# Side-chain replacements in a minibinder for a lactose-specific IIa component

The target is the lactose-specific IIa component of the PTS system from Lactobacillales.

Target sequence: MELGISRDQLTTISMNVILHAGNARDLNMSALDMLAKSDKDYDEIKRKMDSARKEINQAHKLQTDMIQLEANDKEVPFSVLFIHAQDTLMTITSEVMMTEKIVTILKNLEE

Starting binder sequence: SPNSPAGRVRQALVEKAKAHLRKDEFEAALEVIQEVYDFDPKNSLDGLIEAASFVDELIDGETDPEKLSALFAVADKIARLIRKAKQ

All structures and binding outcomes here are computed predictions, not measurements.

## 1. F72Y

Would F72Y be expected to tighten or compromise the binder's hold on the target?

Prediction: It would likely compromise it. In the parent, meaning the best design so far, Phe72 on helix 4 rests against the target's Val80 and His84. Tyrosine adds only a hydroxyl, yet the variant cannot be placed reliably on the target. A polar group may be costly to bury there. The starting design remains the parent.

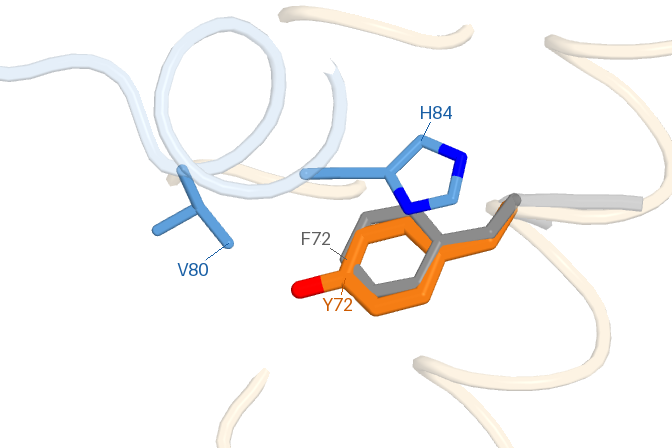
F72Y beside target Val80 and His84, with the old side chain in gray, the new one in orange and target residues in blue. The close-ups each come from a single predicted structure, whose polar contacts are dashed; some don't hold up in repeat predictions, and the text doesn't count them.

## 2. F72L

Does predicted binding rise after F72L?

Prediction: No, it stays about flat. Leu72 keeps the contact with target His84 and trades Val80 for Leu81, while binder Leu68 takes up Val80. Binder Asp76 also settles against target His84, and binder Arg83 hydrogen-bonds to the backbone of target Gly22. A nonpolar side chain seems sufficient at position 72, with or without a ring. The parent keeps phenylalanine.

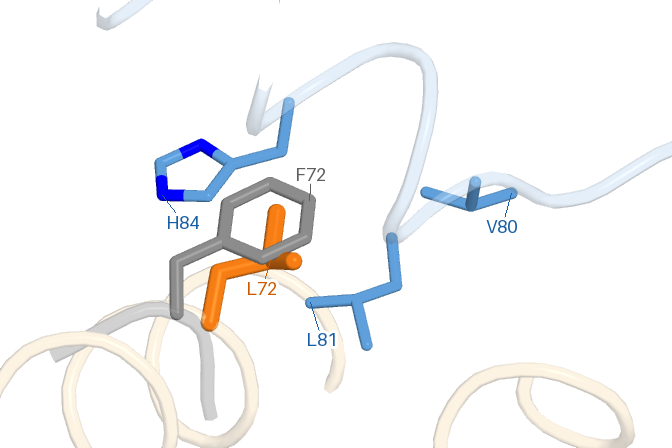
F72L with target Val80, Leu81 and His84.

## 3. D56Q

What is the impact of D56Q on computed binding strength?

Prediction: It decreases. Binder Asp56, on helix 3, forms a salt bridge with target Arg7, hydrogen-bonds to Thr11 and lies against Thr11 and Leu81. Glutamine is neutral and one carbon longer. No dependable complex emerges, so this variant alone cannot separate the effect of length from that of charge. It is set aside.

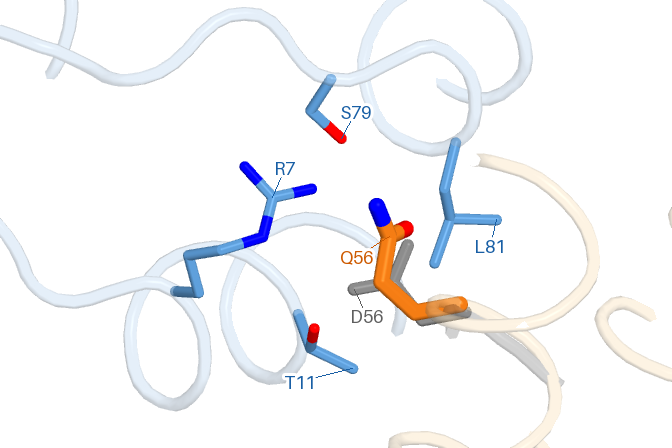
D56Q among target Arg7, Thr11, Ser79 and Leu81.

## 4. A79L

Is the A79L variant a predicted improvement over the parent?

Prediction: No, it is a step backward. Binder Ala79, on helix 4, touches target Ile18 with its lone methyl group. An alanine contact implies that the helices approach closely, so leucine may simply not fit, although the modelled complex is too uncertain to show this. Alanine stays.

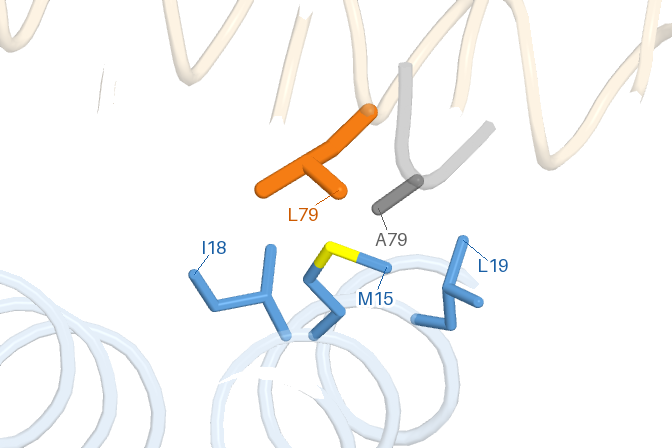
A79L facing target Met15, Ile18 and Leu19.

## 5. D60Y

Is D60Y a computed gain, loss or wash?

Prediction: A loss. Binder Asp60, on helix 3, lies against target Arg7 and pairs with its positive charge. Tyrosine is bulky and cannot form that salt bridge, which may be why the variant finds no convincing position on the target. The parent is unchanged.

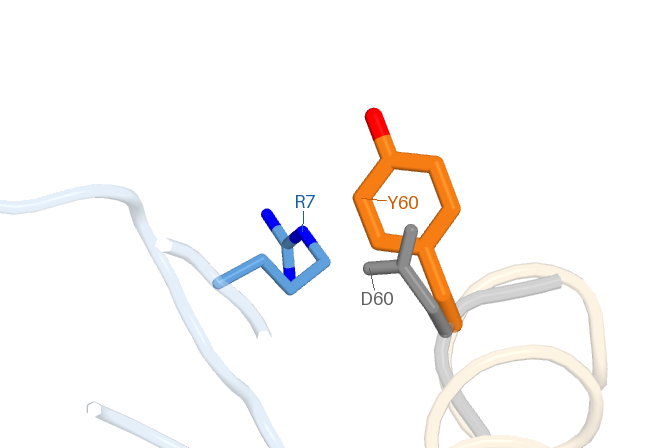
D60Y next to target Arg7.

## 6. R83S

Is the R83S variant expected to bind more tightly than the parent?

Prediction: Yes, far more tightly. Binder Arg83, on helix 4, contacts target Leu19 and Asn23 and hydrogen-bonds to the latter. Serine keeps both the Leu19 contact and the hydrogen bond with a much shorter side chain, and binder Ile82 now reaches Leu19 as well. Removing bulk probably lets the helix seat more snugly. This variant becomes the parent.

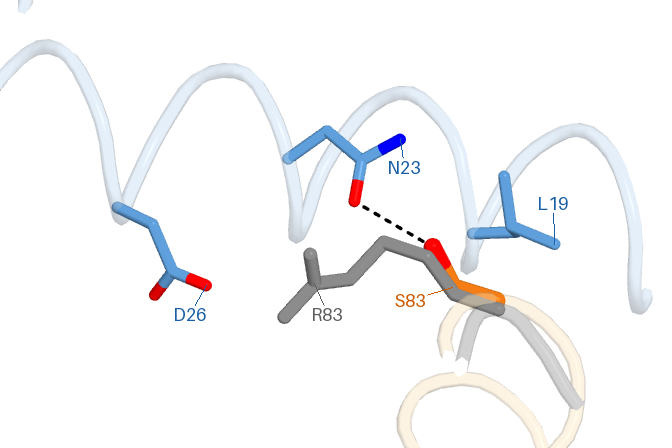
R83S with target Leu19, Asn23 and Asp26.

## 7. S83V

Would S83V be expected to strengthen or weaken the binder's hold?

Prediction: It would probably weaken it greatly. Valine has no hydroxyl to maintain binder Ser83's hydrogen bond to target Asn23, and it puts a branched group beside target Leu19. Crowding is a plausible cause, but there is no trustworthy structure to inspect. The parent keeps serine.

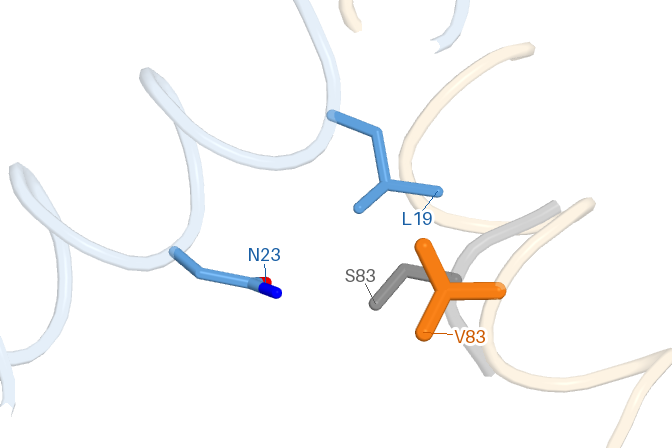
S83V beside target Leu19 and Asn23.

## 8. D56W

Does modelled binding rise after D56W?

Prediction: No, it falls sharply. Binder Asp56 fits among target Arg7, Thr11 and Leu81, making polar bonds to the first two. With tryptophan, the two proteins have no well-defined arrangement. As with glutamine, the side chain may be too large for the site, and the replacement is dropped.

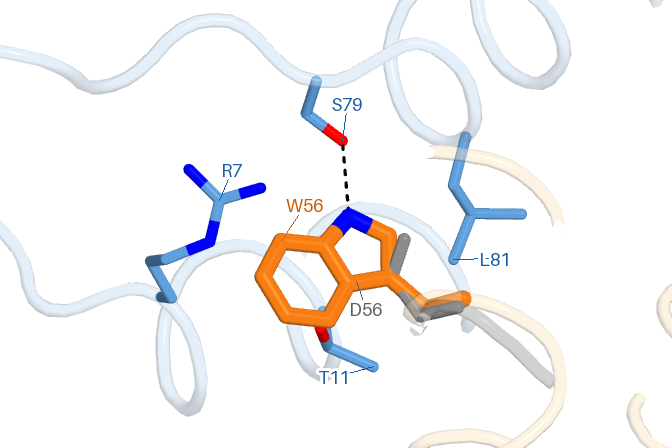
D56W with target Arg7, Thr11, Ser79 and Leu81.

## 9. D76E

How does D76E affect predicted binding strength?

Prediction: It decreases. Binder Asp76, on helix 4, hydrogen-bonds to target His84, whereas Glu76 lies against Ile18 instead. Binder Ala79 shifts from target Ile18 and Leu19 to Met15, binder Ile82 loses target Leu19, and binder Arg80 gains contacts with target Gly22. Since the charge is the same, the extra length probably unsettles the fit of the helix. Aspartate is retained.

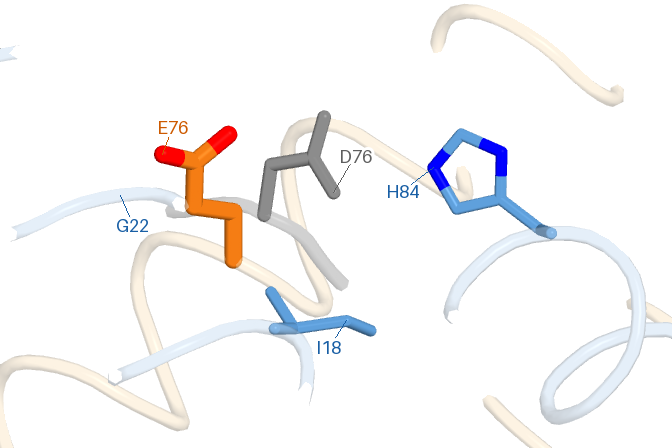
D76E near target Ile18, Gly22 and His84.

## 10. I82V

Is the I82V variant expected to improve on the parent?

Prediction: No, it is a step back. Binder Ile82, on helix 4, rests on target Leu19, while valine, one carbon smaller, only grazes it. The position appears to need enough reach to meet the target's nonpolar surface. Isoleucine stays.

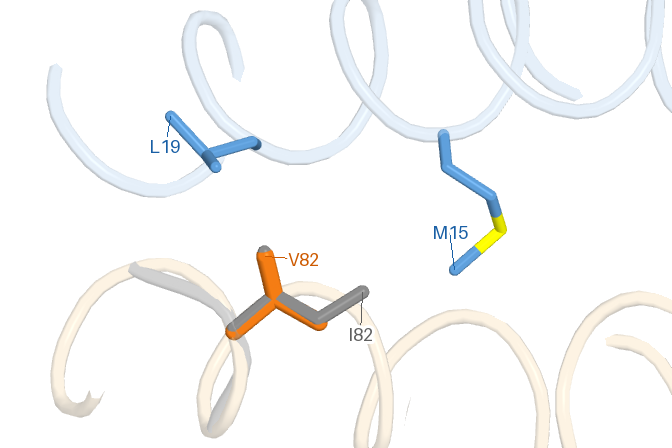
I82V opposite target Met15 and Leu19.

## 11. D56Y

Does D56Y come out as a predicted gain, loss or wash?

Prediction: A large loss. Tyrosine removes the binder carboxylate that engages target Arg7 and Thr11, and no credible complex results. Together with glutamine and tryptophan, it suggests that space at position 56 is limited. The variant is not carried forward.

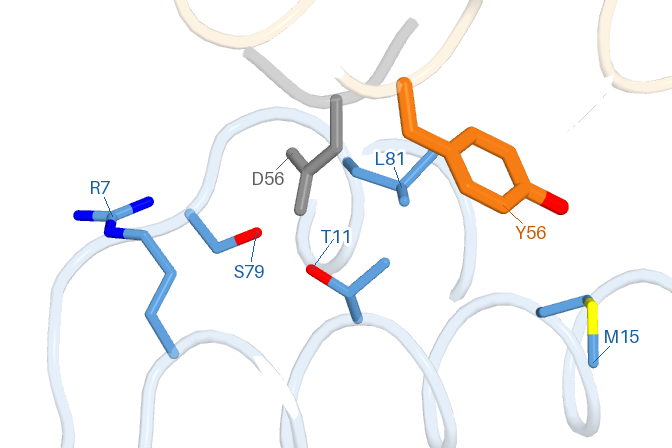
D56Y among target Arg7, Thr11, Met15, Ser79 and Leu81.

## 12. S83G

Is the S83G variant modelled to bind more tightly than the parent?

Prediction: Yes, it binds more tightly. Gly83 gives up serine's hydrogen bond to target Asn23 and scarcely brushes Leu19, which also loses its contact with binder Ile82. In exchange, binder Ala79 meets target Met15 and binder Lys86 hydrogen-bonds to target Asn16. Glycine usually costs a helix some stability, so its advantage suggests that small size matters more here than the Asn23 bond. This variant becomes the parent.

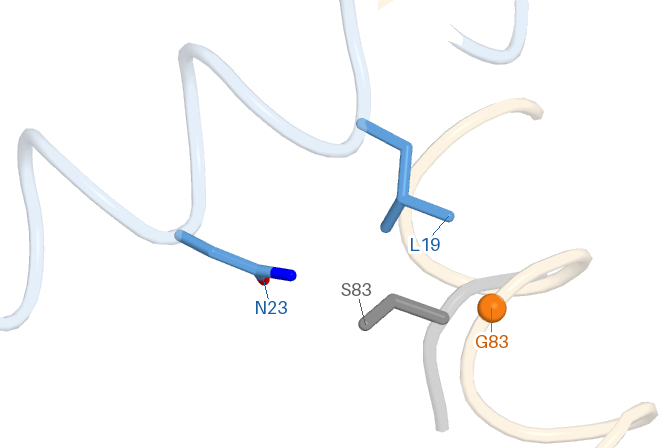
S83G with target Leu19 and Asn23.

## 13. A52Y

Would A52Y be expected to tighten or loosen the binder's hold?

Prediction: It would likely loosen it. Binder Ala52, on helix 3, touches target Met15. Tyrosine reaches Thr11, Met15 and Leu81 and hydrogen-bonds to the Met15 backbone, and binder Arg80 meets target Gly22. However, binder Ile59 loses target Leu81, and binder Ile78 and Ala79 both lose Met15. The ring seems to make its contacts at the expense of its neighbours. The parent keeps alanine.

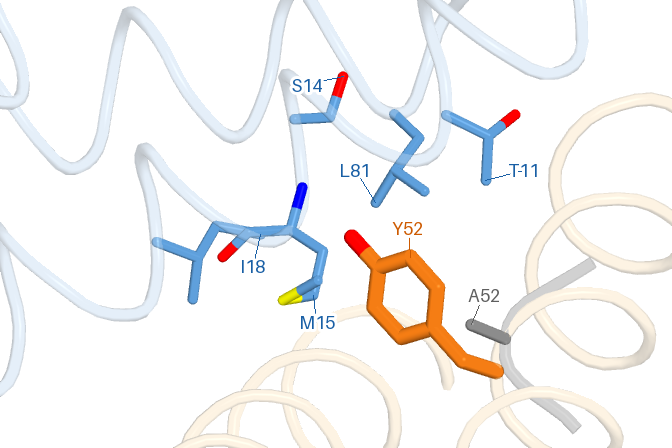
A52Y among target Thr11, Ser14, Met15, Ile18 and Leu81.

## 14. I59L

Does computed binding rise after I59L?

Prediction: Yes, it rises. Both side chains, on binder helix 3, sit against target Val80 and Leu81. Elsewhere, binder Asp56 gains a hydrogen bond to target Ser79, binder Asp60 loses its salt bridge to target Arg7, and binder Asp76 loses contact with target Ile18. These changes do not clearly explain the gain, though leucine generally suits a helix better than isoleucine. The replacement is carried forward.

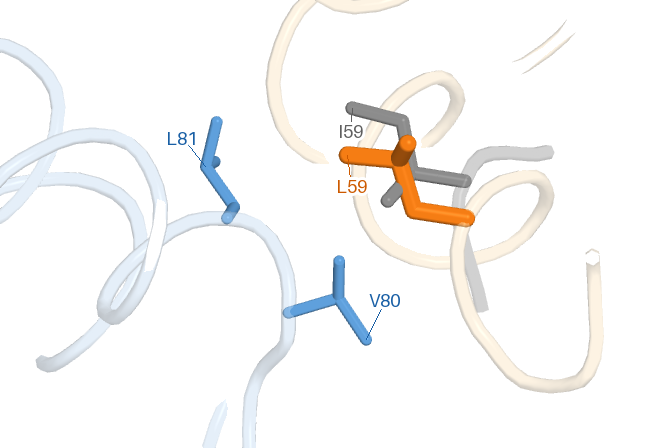
I59L against target Val80 and Leu81.

## 15. A79S

What does A79S do to modelled binding strength?

Prediction: It decreases greatly. Binder Ala79 nestles against target Ile18 and Leu19. Serine touches Met15 and Ile18 and hydrogen-bonds to the backbone of Met15 and Leu19, while binder Asp60 regains its salt bridge with target Arg7. The added bonds evidently do not compensate, perhaps because a hydroxyl must shed its water to enter this nonpolar patch. Alanine is retained.

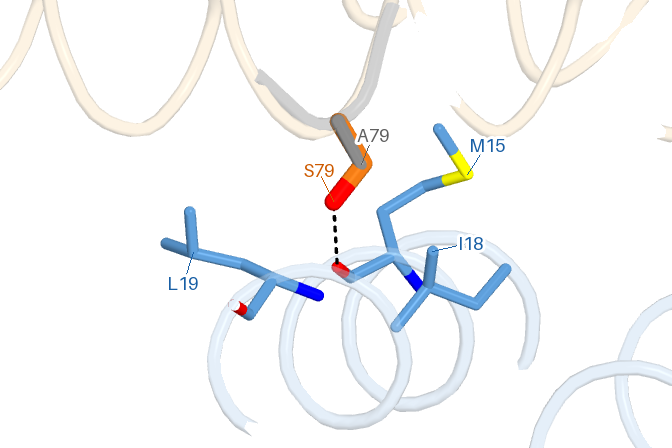
A79S facing target Met15, Ile18 and Leu19.

## 16. D56S

Is the D56S variant a predicted improvement over the parent?

Prediction: Yes, an improvement. Ser56 keeps the contact with target Leu81 but gives up aspartate's salt bridge to Arg7 and hydrogen bond to Ser79. Binder Asp60 takes over the pairing with Arg7 and adds a hydrogen bond to the backbone of target Val80. Charge at position 56 thus appears dispensable in this parent, which supports size as the trouble with the earlier replacements. This variant becomes the parent.

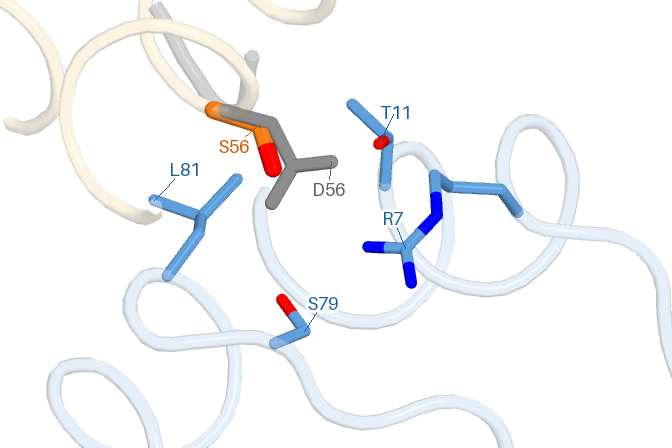
D56S with target Arg7, Thr11, Ser79 and Leu81.

## 17. I82Y

Is I82Y an expected gain, loss or wash?

Prediction: A wash. In this parent, binder Ile82 lies against target Met15. Tyrosine keeps that contact and adds Asn16, while binder Ala79 loses target Leu19. The changes may roughly cancel, and the position seems to have room for a larger side chain. The parent keeps isoleucine.

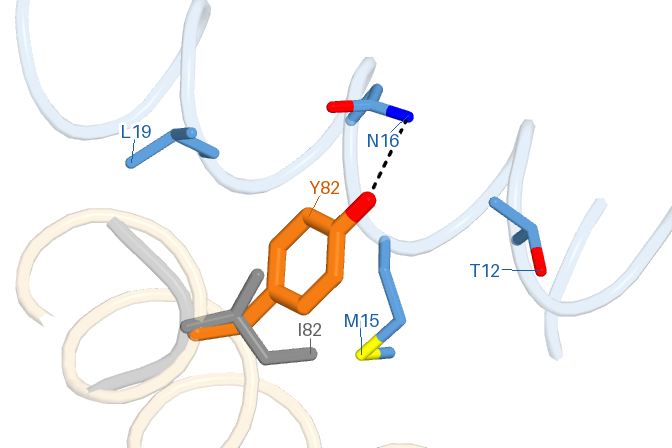
I82Y near target Thr12, Met15, Asn16 and Leu19.

## 18. S56I

Is the S56I variant predicted to bind more tightly than the parent?

Prediction: No, binding is far weaker. Binder Ser56 touches target Leu81, but isoleucine leaves the binder without a reliable placement. Although it could complement a leucine, its branched, nonpolar side chain probably fits poorly in a tight site bordered by target Arg7, Thr11 and Ser79. Serine stays.

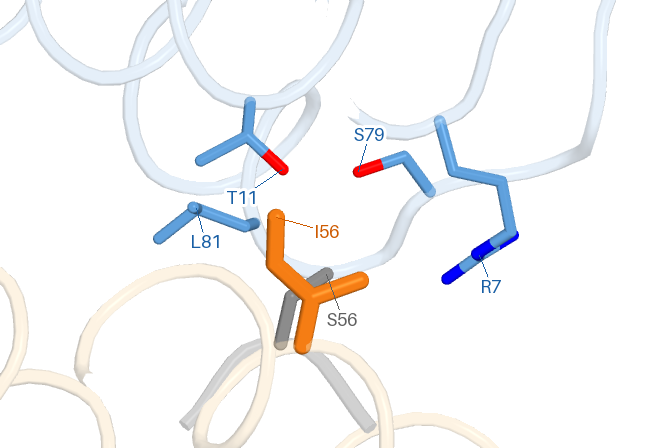
S56I among target Arg7, Thr11, Ser79 and Leu81.

## What this target wants from a binder

The best design overall is variant 16, which differs from the start by D56S, I59L and R83G. Its predicted binding is far better than that of the starting design, and its interface is modelled with confidence.

Final binder sequence: SPNSPAGRVRQALVEKAKAHLRKDEFEAALEVIQEVYDFDPKNSLDGLIEAASFVSELLDGETDPEKLSALFAVADKIARLIGKAKQ

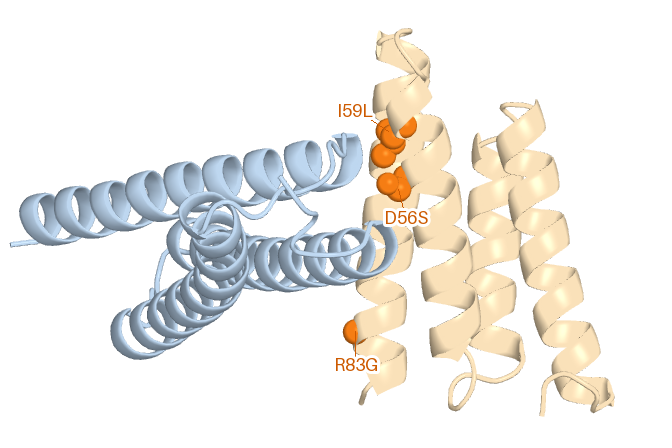
The whole final complex, with the target in pale blue, the binder in pale orange and the side chains that differ from the start as orange spheres.

The predictions favor a binder that covers two largely nonpolar patches on the target. Binder Ala52, Ile78, Ala79 and Ile82 gather around target Met15, with Ala79 also meeting Ile18 and Leu19. Alanine is preferred at 52 and 79, while position 82 seems to need more reach than valine offers. At the second patch, formed by target Val80, Leu81 and His84, the favored binder residues are leucine at 59 and either phenylalanine or leucine at 72.

Polar contacts complete the interface. Binder Asp60 engages target Arg7 and the Val80 backbone, and binder Asp76 hydrogen-bonds to target His84. Binder Lys86 bonds to target Asn16, although no variant tests its contribution.

The predictions also favor very small side chains at two binder positions, serine at 56 and glycine at 83, even at the cost of a direct salt bridge or hydrogen bond. They disfavor bulk at 52, 56, 79 and 83, an added hydroxyl at 72 or 79, tyrosine in place of the acid at 60, and a longer acid at 76. On this surface, a close fit appears to count for more than extra contacts from any one side chain.